# A nanobody against a Mycobacteriaceae oxidoreductase

The target is an oxidoreductase from Mycobacteriaceae, or possibly one domain of it.

Target sequence: MLDEFDLARLGELPQIEITTPQSHGSPVQRGPSVRTVLDAAGAADIRSVRIEGSDPAQTLTAAELTDRVVLSFTKRDTVKLAAADLDRDRWVRDVQTVVVNP

Starting nanobody, numbered sequentially along the chain: QVQLQESGGGLVQAGGSLRLSCAASGRGFSRYSMGWFRQAPGKEREFVATISSSGRRTYYTDSVKGRFTISRDNAKNTVYLQMNSLKPDDTAVYYCAAWRRVVADDDGTTFDEYWGQGTQVTVSS

Structure prediction before any mutation:
Amino acid sequence: MLDEFDLARLGELPQIEITTPQSHGSPVQRGPSVRTVLDAAGAADIRSVRIEGSDPAQTLTAAELTDRVVLSFTKRDTVKLAAADLDRDRWVRDVQTVVVNP
Amino acid sequence: QVQLQESGGGLVQAGGSLRLSCAASGRGFSRYSMGWFRQAPGKEREFVATISSSGRRTYYTDSVKGRFTISRDNAKNTVYLQMNSLKPDDTAVYYCAAWRRVVADDDGTTFDEYWGQGTQVTVSS
């Protein structure tokens, strides 16, 4: 179980950019990878991760949680779960909570 | 504008040490997160170590934890990477970077981001 990071701390982590052709707006997503966020929070032995926000929660397996799955900063000063290899219906806006091994 | 210049790279034998420096010019250095990234031939650039603007929080990639230490001196506008117990796998071009998240009223969040030109580190076996 992992507490939420605030946006200031997320902005301090290494940022990556990915291109996501499935997005409706900008095809570029920028933010820390979920793996980096979990490492900074001290998480270990990750088998799955549940991402909770304003869309239905999504549980990602360790195989799905690549280094290019990001919490992308938005125009509304929120973060969203996004990845090029993740169907858009699995993206989660306004992420509030990340649960390790739910 | 911020300009970054790395120094301290070179050739070193496995097990040895190097200290990289990154001198920043420009205003507001103390407002930026800073970090070191590296890129080996044929690989994507990866983060190595980062340090928050105040210097109070540091983050390291797993392969360097316990061997590398990042620090900053805001009075000198400089960030350092102390690299100990170097391995051949540490061979790469090392880049200094600075970034700051900017929340603007008109378009939300943007980032100020600057990169140095890189310094080569080569670790021989």

Every structure here, and every gain, loss or neutral effect, is a computational estimate and not a measurement.

## The CDR3 loop

The first design makes two replacements in the binder's CDR3: R to W at position 101 and A to D at position 104. Neither old residue has known partners, since the starting nanobody cannot be placed reliably on the target. The calculation strongly favors the pair, and this becomes the working design. W101 lies against the target's G11, R30 and F73 and hydrogen-bonds to Q15, while D104 makes no lasting contact. A broad indole ring plausibly suits this patch better than a positive charge near R30, though the two replacements are not tested separately.

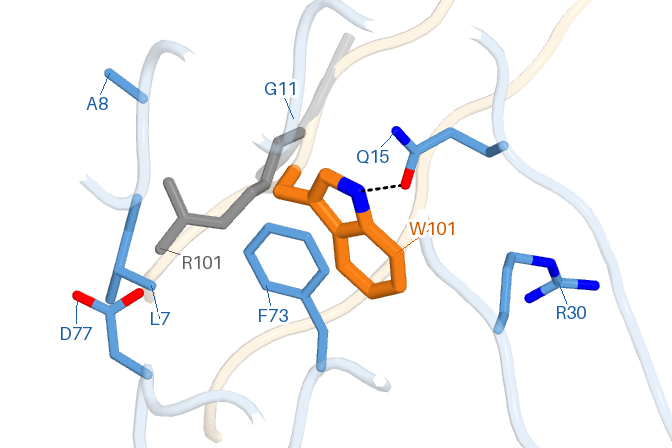
R to W at binder position 101 near target G11, Q15, R30 and F73, with the old side chain gray, the new one orange and target residues blue. The close-ups each come from a single predicted structure, whose polar contacts are dashed; a bond that most other predictions lack is treated as absent in the text.

Next comes F to W at position 111, where the binder's phenylalanine rests against target Q15 and R30. This is strongly disfavored, and the model no longer finds a dependable binding arrangement. The larger ring may be hard to accommodate at a site shared with W101.

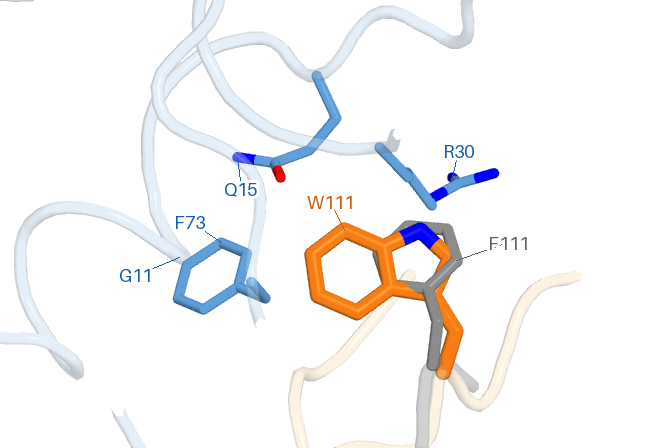
F to W at binder position 111, with target G11, Q15, R30 and F73.

The binder's T109 leans on target K75, pairs with it through a main-chain hydrogen bond, and also hydrogen-bonds to the backbone of D77. Changing T to N at position 109 is disfavored by the calculation. Asparagine keeps the K75 interactions and touches D77, but its other hydrogen bond goes to the backbone of T74 instead of D77. These contacts do not clearly explain the loss.

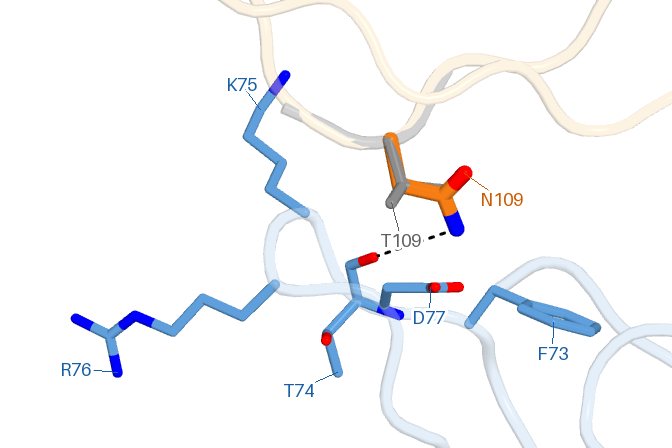
T to N at binder position 109, beside target residues F73 through D77.

## CDR2 and CDR3

In CDR2, the binder's S52 sits against target E12. The calculation favors S to N at position 52, so the working design takes on the asparagine. N52 maintains the contact and adds a hydrogen bond to E12. Its amide reaches farther than a serine hydroxyl, which probably lets it donate to the glutamate.

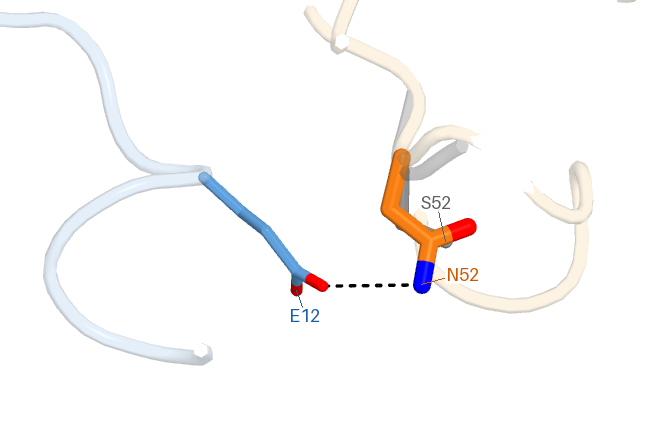
S to N at binder position 52, next to target E12.

With N52 in place, F to W at position 111 is tried again, the phenylalanine still lying against target Q15 and R30. Once more it is strongly disfavored, and no reliable complex emerges. The gain in CDR2 apparently cannot compensate for this change in CDR3.

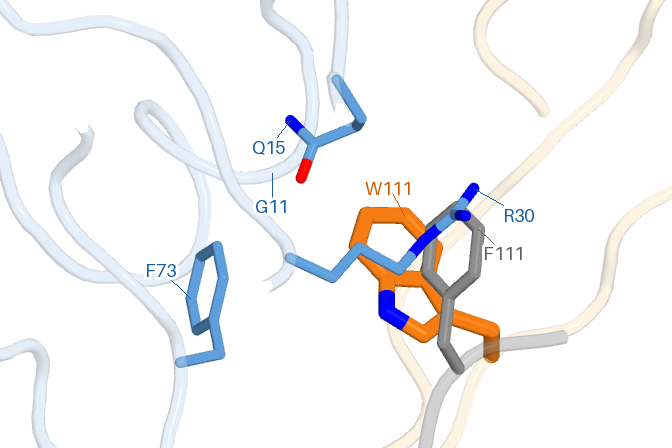
F to W at binder position 111, among target G11, Q15, R30 and F73.

The following design combines W to P at position 101 with T to P at position 109. W101 touches target G11, Q15, R30 and F73 and hydrogen-bonds to Q15, while T109 bonds to the backbones of K75 and D77. The calculation strongly disfavors the combination, leaving the nanobody's placement uncertain. Proline restricts the main chain, has no backbone NH to donate and offers far less surface than tryptophan, so either replacement could be responsible.

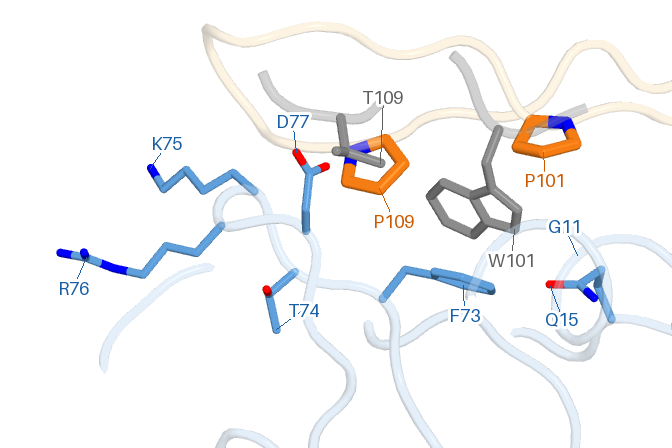
W to P at binder position 101 and T to P at position 109, with target G11, Q15 and F73 through D77.

Back in CDR2, N to L at position 52 is paired with Y to F at position 59. N52 hydrogen-bonds to target E12. Y59 spreads across target L13, P14, T36, D39 and A40 and hydrogen-bonds to D39. This design is strongly disfavored and has no trustworthy pose. Both replacements remove a polar group facing a carboxylate, a likely cost that cannot be divided between them here.

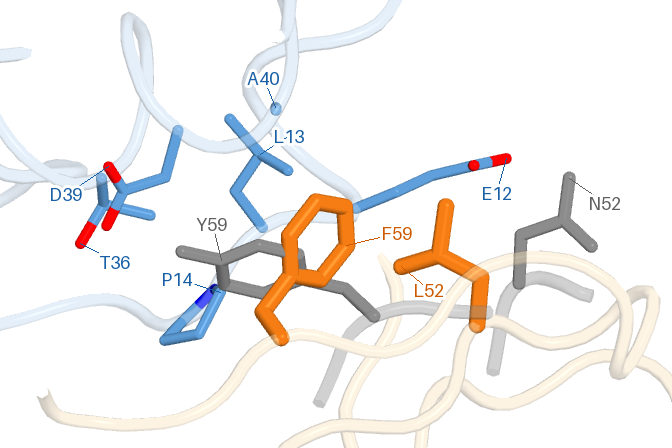
N to L at binder position 52 and Y to F at position 59, with target E12, L13, P14, T36, D39 and A40.

## CDR1 and the surface around E12

The binder's S33, in CDR1, only grazes target G11 and E12. The replacement S to T at position 33 is favored by the calculation and joins the working design. T33 makes fuller contact with E12, while the binder's W99 gives up its own contact with that residue. Threonine keeps the hydroxyl and adds a methyl group, which may fill a small gap beside the glutamate.

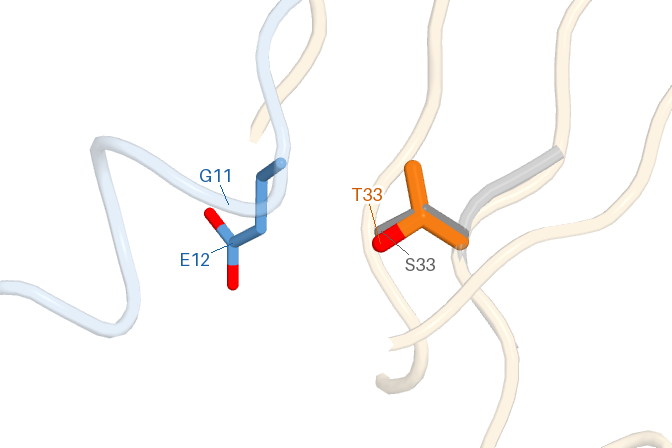
S to T at binder position 33, beside target G11 and E12.

Another design joins R to G at position 57, in CDR2, with F to I at position 111. R57 forms a salt bridge with target E12 and also lies against R9, despite their shared positive charge. F111 contacts Q15 and R30. The calculation strongly disfavors this design and cannot settle on a pose. Losing the salt bridge, losing the flat aromatic ring or loosening CDR2 with a glycine could each contribute.

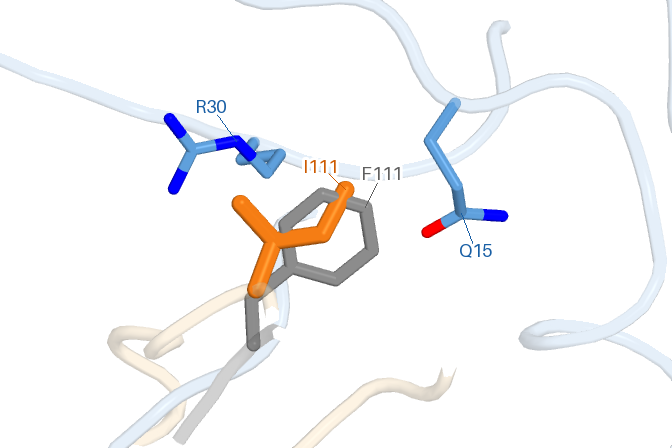
F to I at binder position 111 near target Q15 and R30, with the variant superimposed on the earlier design's pose.

## The K75 loop and the helix around D39

In CDR3, the binder's G108 just brushes target K75. With G to Y at position 108, the calculation shows no clear preference, and the working design keeps glycine. The tyrosine lies along K75 and R76, but the binder's W101 no longer rests against Q15. A gain in one place may be offset in another, so the whole interface needs checking after each replacement.

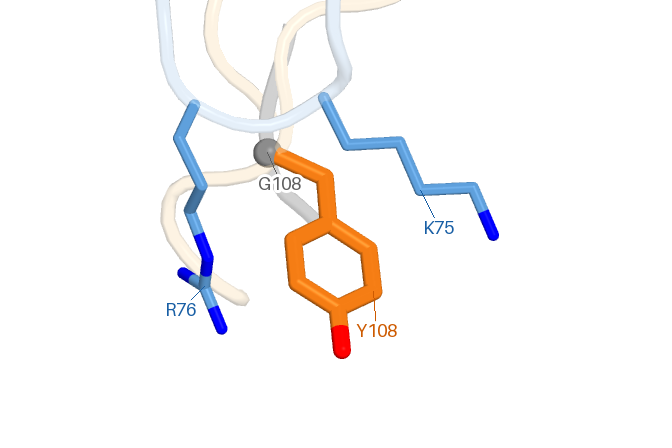
G to Y at binder position 108, with target K75 and R76.

The next replacement is Y to T at position 59. The binder's tyrosine spans the target's L13 and P14 in a loop and T36, D39 and A40 in a helix, with a hydrogen bond to D39. Threonine is disfavored here. It makes only a glancing contact with L13, and its hydroxyl probably sits too close to the main chain to stand in for that of tyrosine.

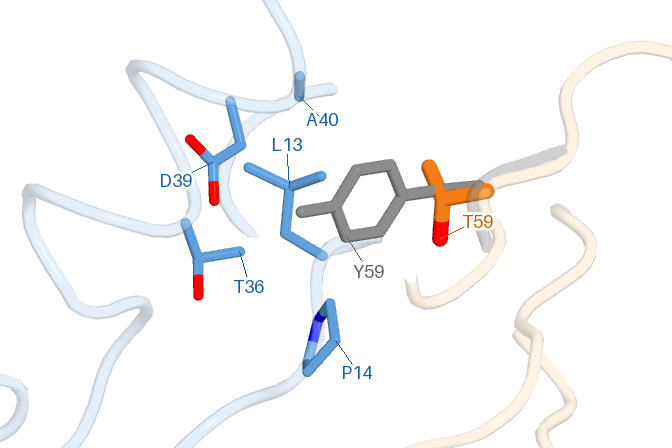
Y to T at binder position 59, facing target L13, P14, T36, D39 and A40.

Then Y to L at position 59 is combined with T to E at position 109, exchanging the residue that bridges target P14 and D39 and the one that bonds to the backbones of K75 and D77. The calculation strongly disfavors the result. L59 reaches only A40, and E109 loses threonine's hydrogen bonds while bringing a negative charge close to D77. The binder's framework residue F37 picks up a contact with P14. Lost coverage and charge repulsion are both plausible causes.

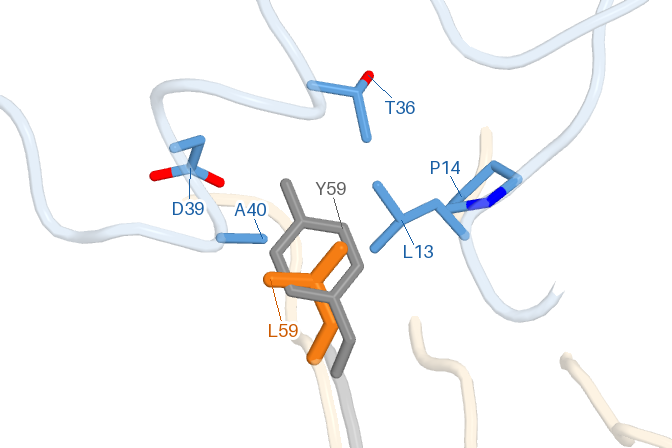
Y to L at binder position 59, with target L13, P14, T36, D39 and A40.

A single replacement, T to Y at position 109, again takes out the threonine that bonds to target K75 and D77. The calculation is essentially indifferent, and T109 stays. Y109 lies against D77 with neither of the original hydrogen bonds. Ring contact may make up for them, which suggests that those bonds are not indispensable.

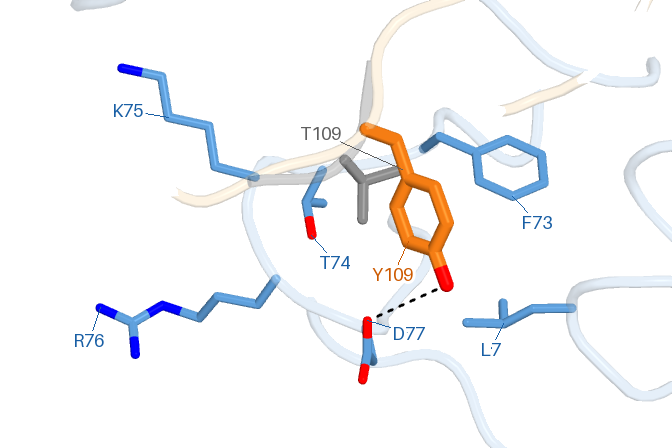
T to Y at binder position 109, near target L7 and F73 through D77.

The binder's G108 has only its faint contact with target K75 when G to P at position 108 is tried. This is neither favored nor disfavored, so glycine remains. Proline sits more fully against K75. Since both tyrosine and proline add contact without benefit, this position seems tolerant but peripheral.

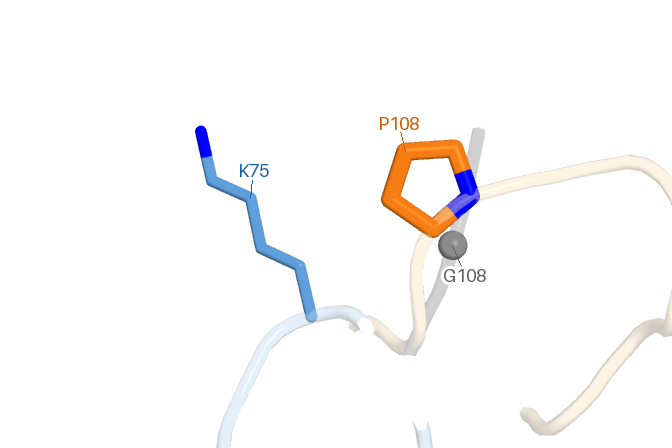
G to P at binder position 108, next to target K75.

## The CDR3 contacts and CDR1

One design installs two tryptophans, T to W at position 109 and F to W at position 111. The old residues meet target K75 and D77, and Q15 and R30, respectively. The pair is strongly disfavored by the calculation. W109 touches L7, F73 and D77 but lacks threonine's hydrogen bonds, and W111 still contacts Q15 and R30. W111 is the natural suspect, having been strongly disfavored alone, though its contacts here do not show why and W109 may share the cost.

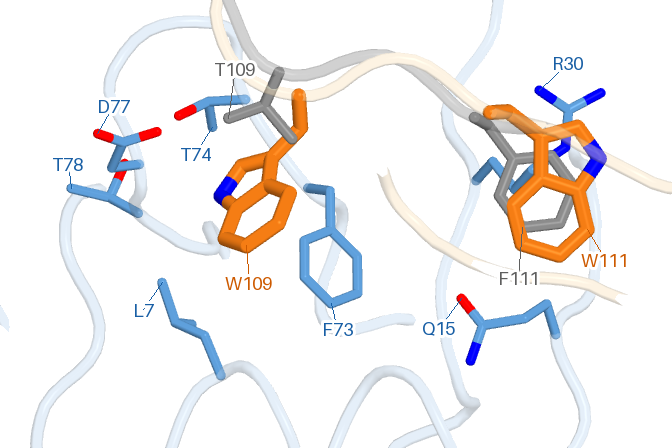
T to W at binder position 109 and F to W at position 111, with target L7, Q15, R30, F73 and D77.

Next, T to D at position 33 accompanies G to K at position 108. T33 sits against target E12, and G108 is at the edge of K75. The calculation strongly disfavors this design, and no well-defined complex is found. Each replacement would bring a charge near a target residue of the same sign, so repulsion at either site or both is a reasonable inference.

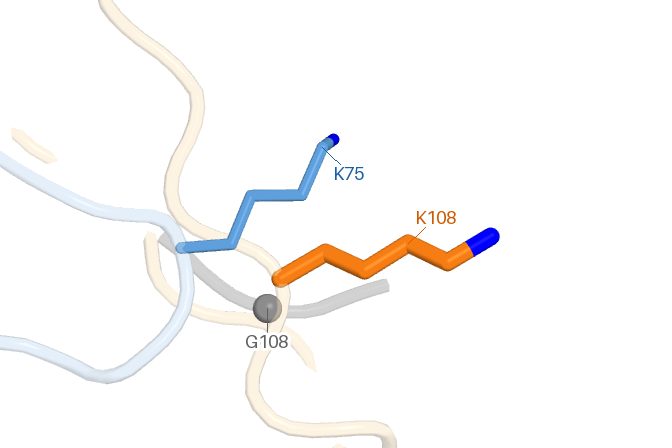
G to K at binder position 108 near target K75, with the variant overlaid on the earlier design's pose.

## CDR2 at position 59

The replacement Y to W at position 59 puts a larger ring where the binder's tyrosine covers target L13, P14, T36, D39 and A40. It is disfavored by the calculation. W59 touches only D39 and A40 and makes no hydrogen bond to D39. The shape of the ring and the placement of its donor appear to matter more than aromatic bulk.

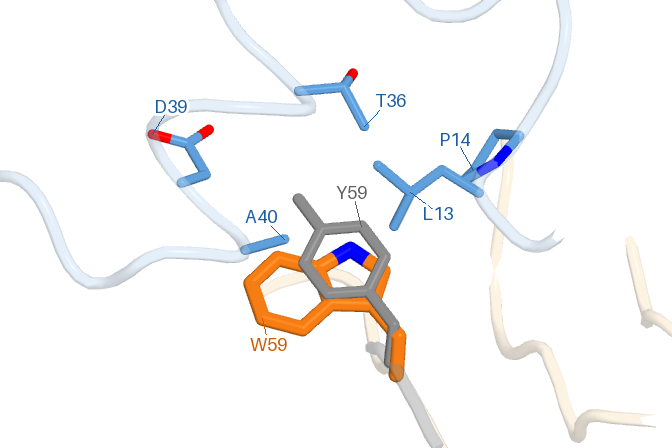
Y to W at binder position 59, against target L13, P14, T36, D39 and A40.

With Y to R at position 59, the tyrosine that covers this patch and hydrogen-bonds to target D39 gives way to a long, positive side chain. The calculation disfavors arginine. R59 contacts only A40 and forms no salt bridge with D39. A nearby opposite charge seems to be of little use unless the side chain also fits the surface.

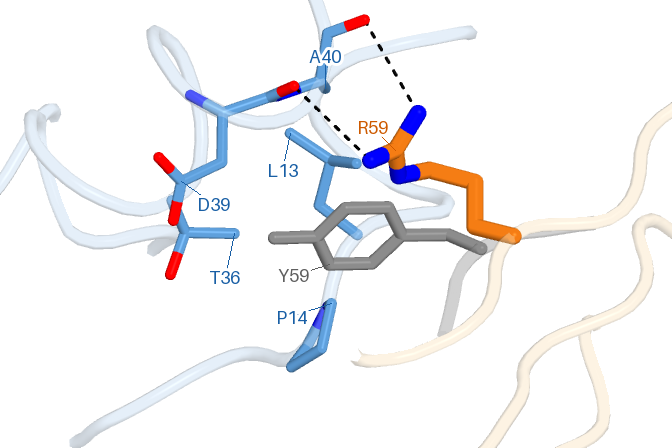
Y to R at binder position 59, alongside target L13, P14, T36, D39 and A40.

## What the target wants from a binder

The best design overall carries S to T at position 33, S to N at position 52, R to W at position 101 and A to D at position 104. It is strongly favored over the starting nanobody and has a confidently predicted interface.

Final sequence: QVQLQESGGGLVQAGGSLRLSCAASGRGFSRYTMGWFRQAPGKEREFVATINSSGRRTYYTDSVKGRFTISRDNAKNTVYLQMNSLKPDDTAVYYCAAWRWVVDDDDGTTFDEYWGQGTQVTVSS

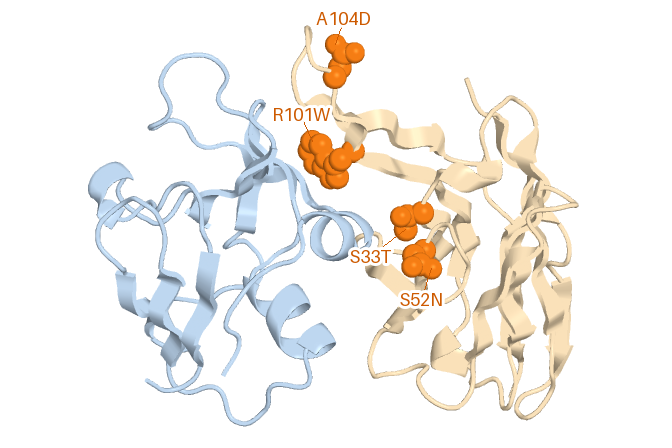
The whole final complex, with the target pale blue, the binder pale orange and the side chains that differ from the start as orange spheres.

Around the target's G11, Q15, R30 and F73, the predictions favor aromatic side chains from CDR3. Binder W101 covers this patch, W99 touches Q15 and hydrogen-bonds to the backbone of G11, and F111 contacts Q15 and R30. Phenylalanine is preferred to tryptophan at position 111.

At target E12, the predictions favor compact polar residues, T33 and N52, alongside the salt bridge from binder R57. Across the target's L13, P14, T36, D39 and A40, they favor tyrosine at position 59 over every single replacement tried, probably because it supplies both broad contact and a hydrogen bond to D39. The binder's F47 and T50 add contact with P14.

The loop around target K75 appears less demanding. Threonine and tyrosine fare about equally at binder position 109, both ahead of asparagine, and position 108 accepts glycine, tyrosine or proline.

The predictions argue against enlarging F111 or replacing Y59. From paired replacements, and so less certainly, they also argue against prolines at positions 101 and 109, against removing the binder's polar partners for E12, and against adding like charges beside target E12, K75 or D77.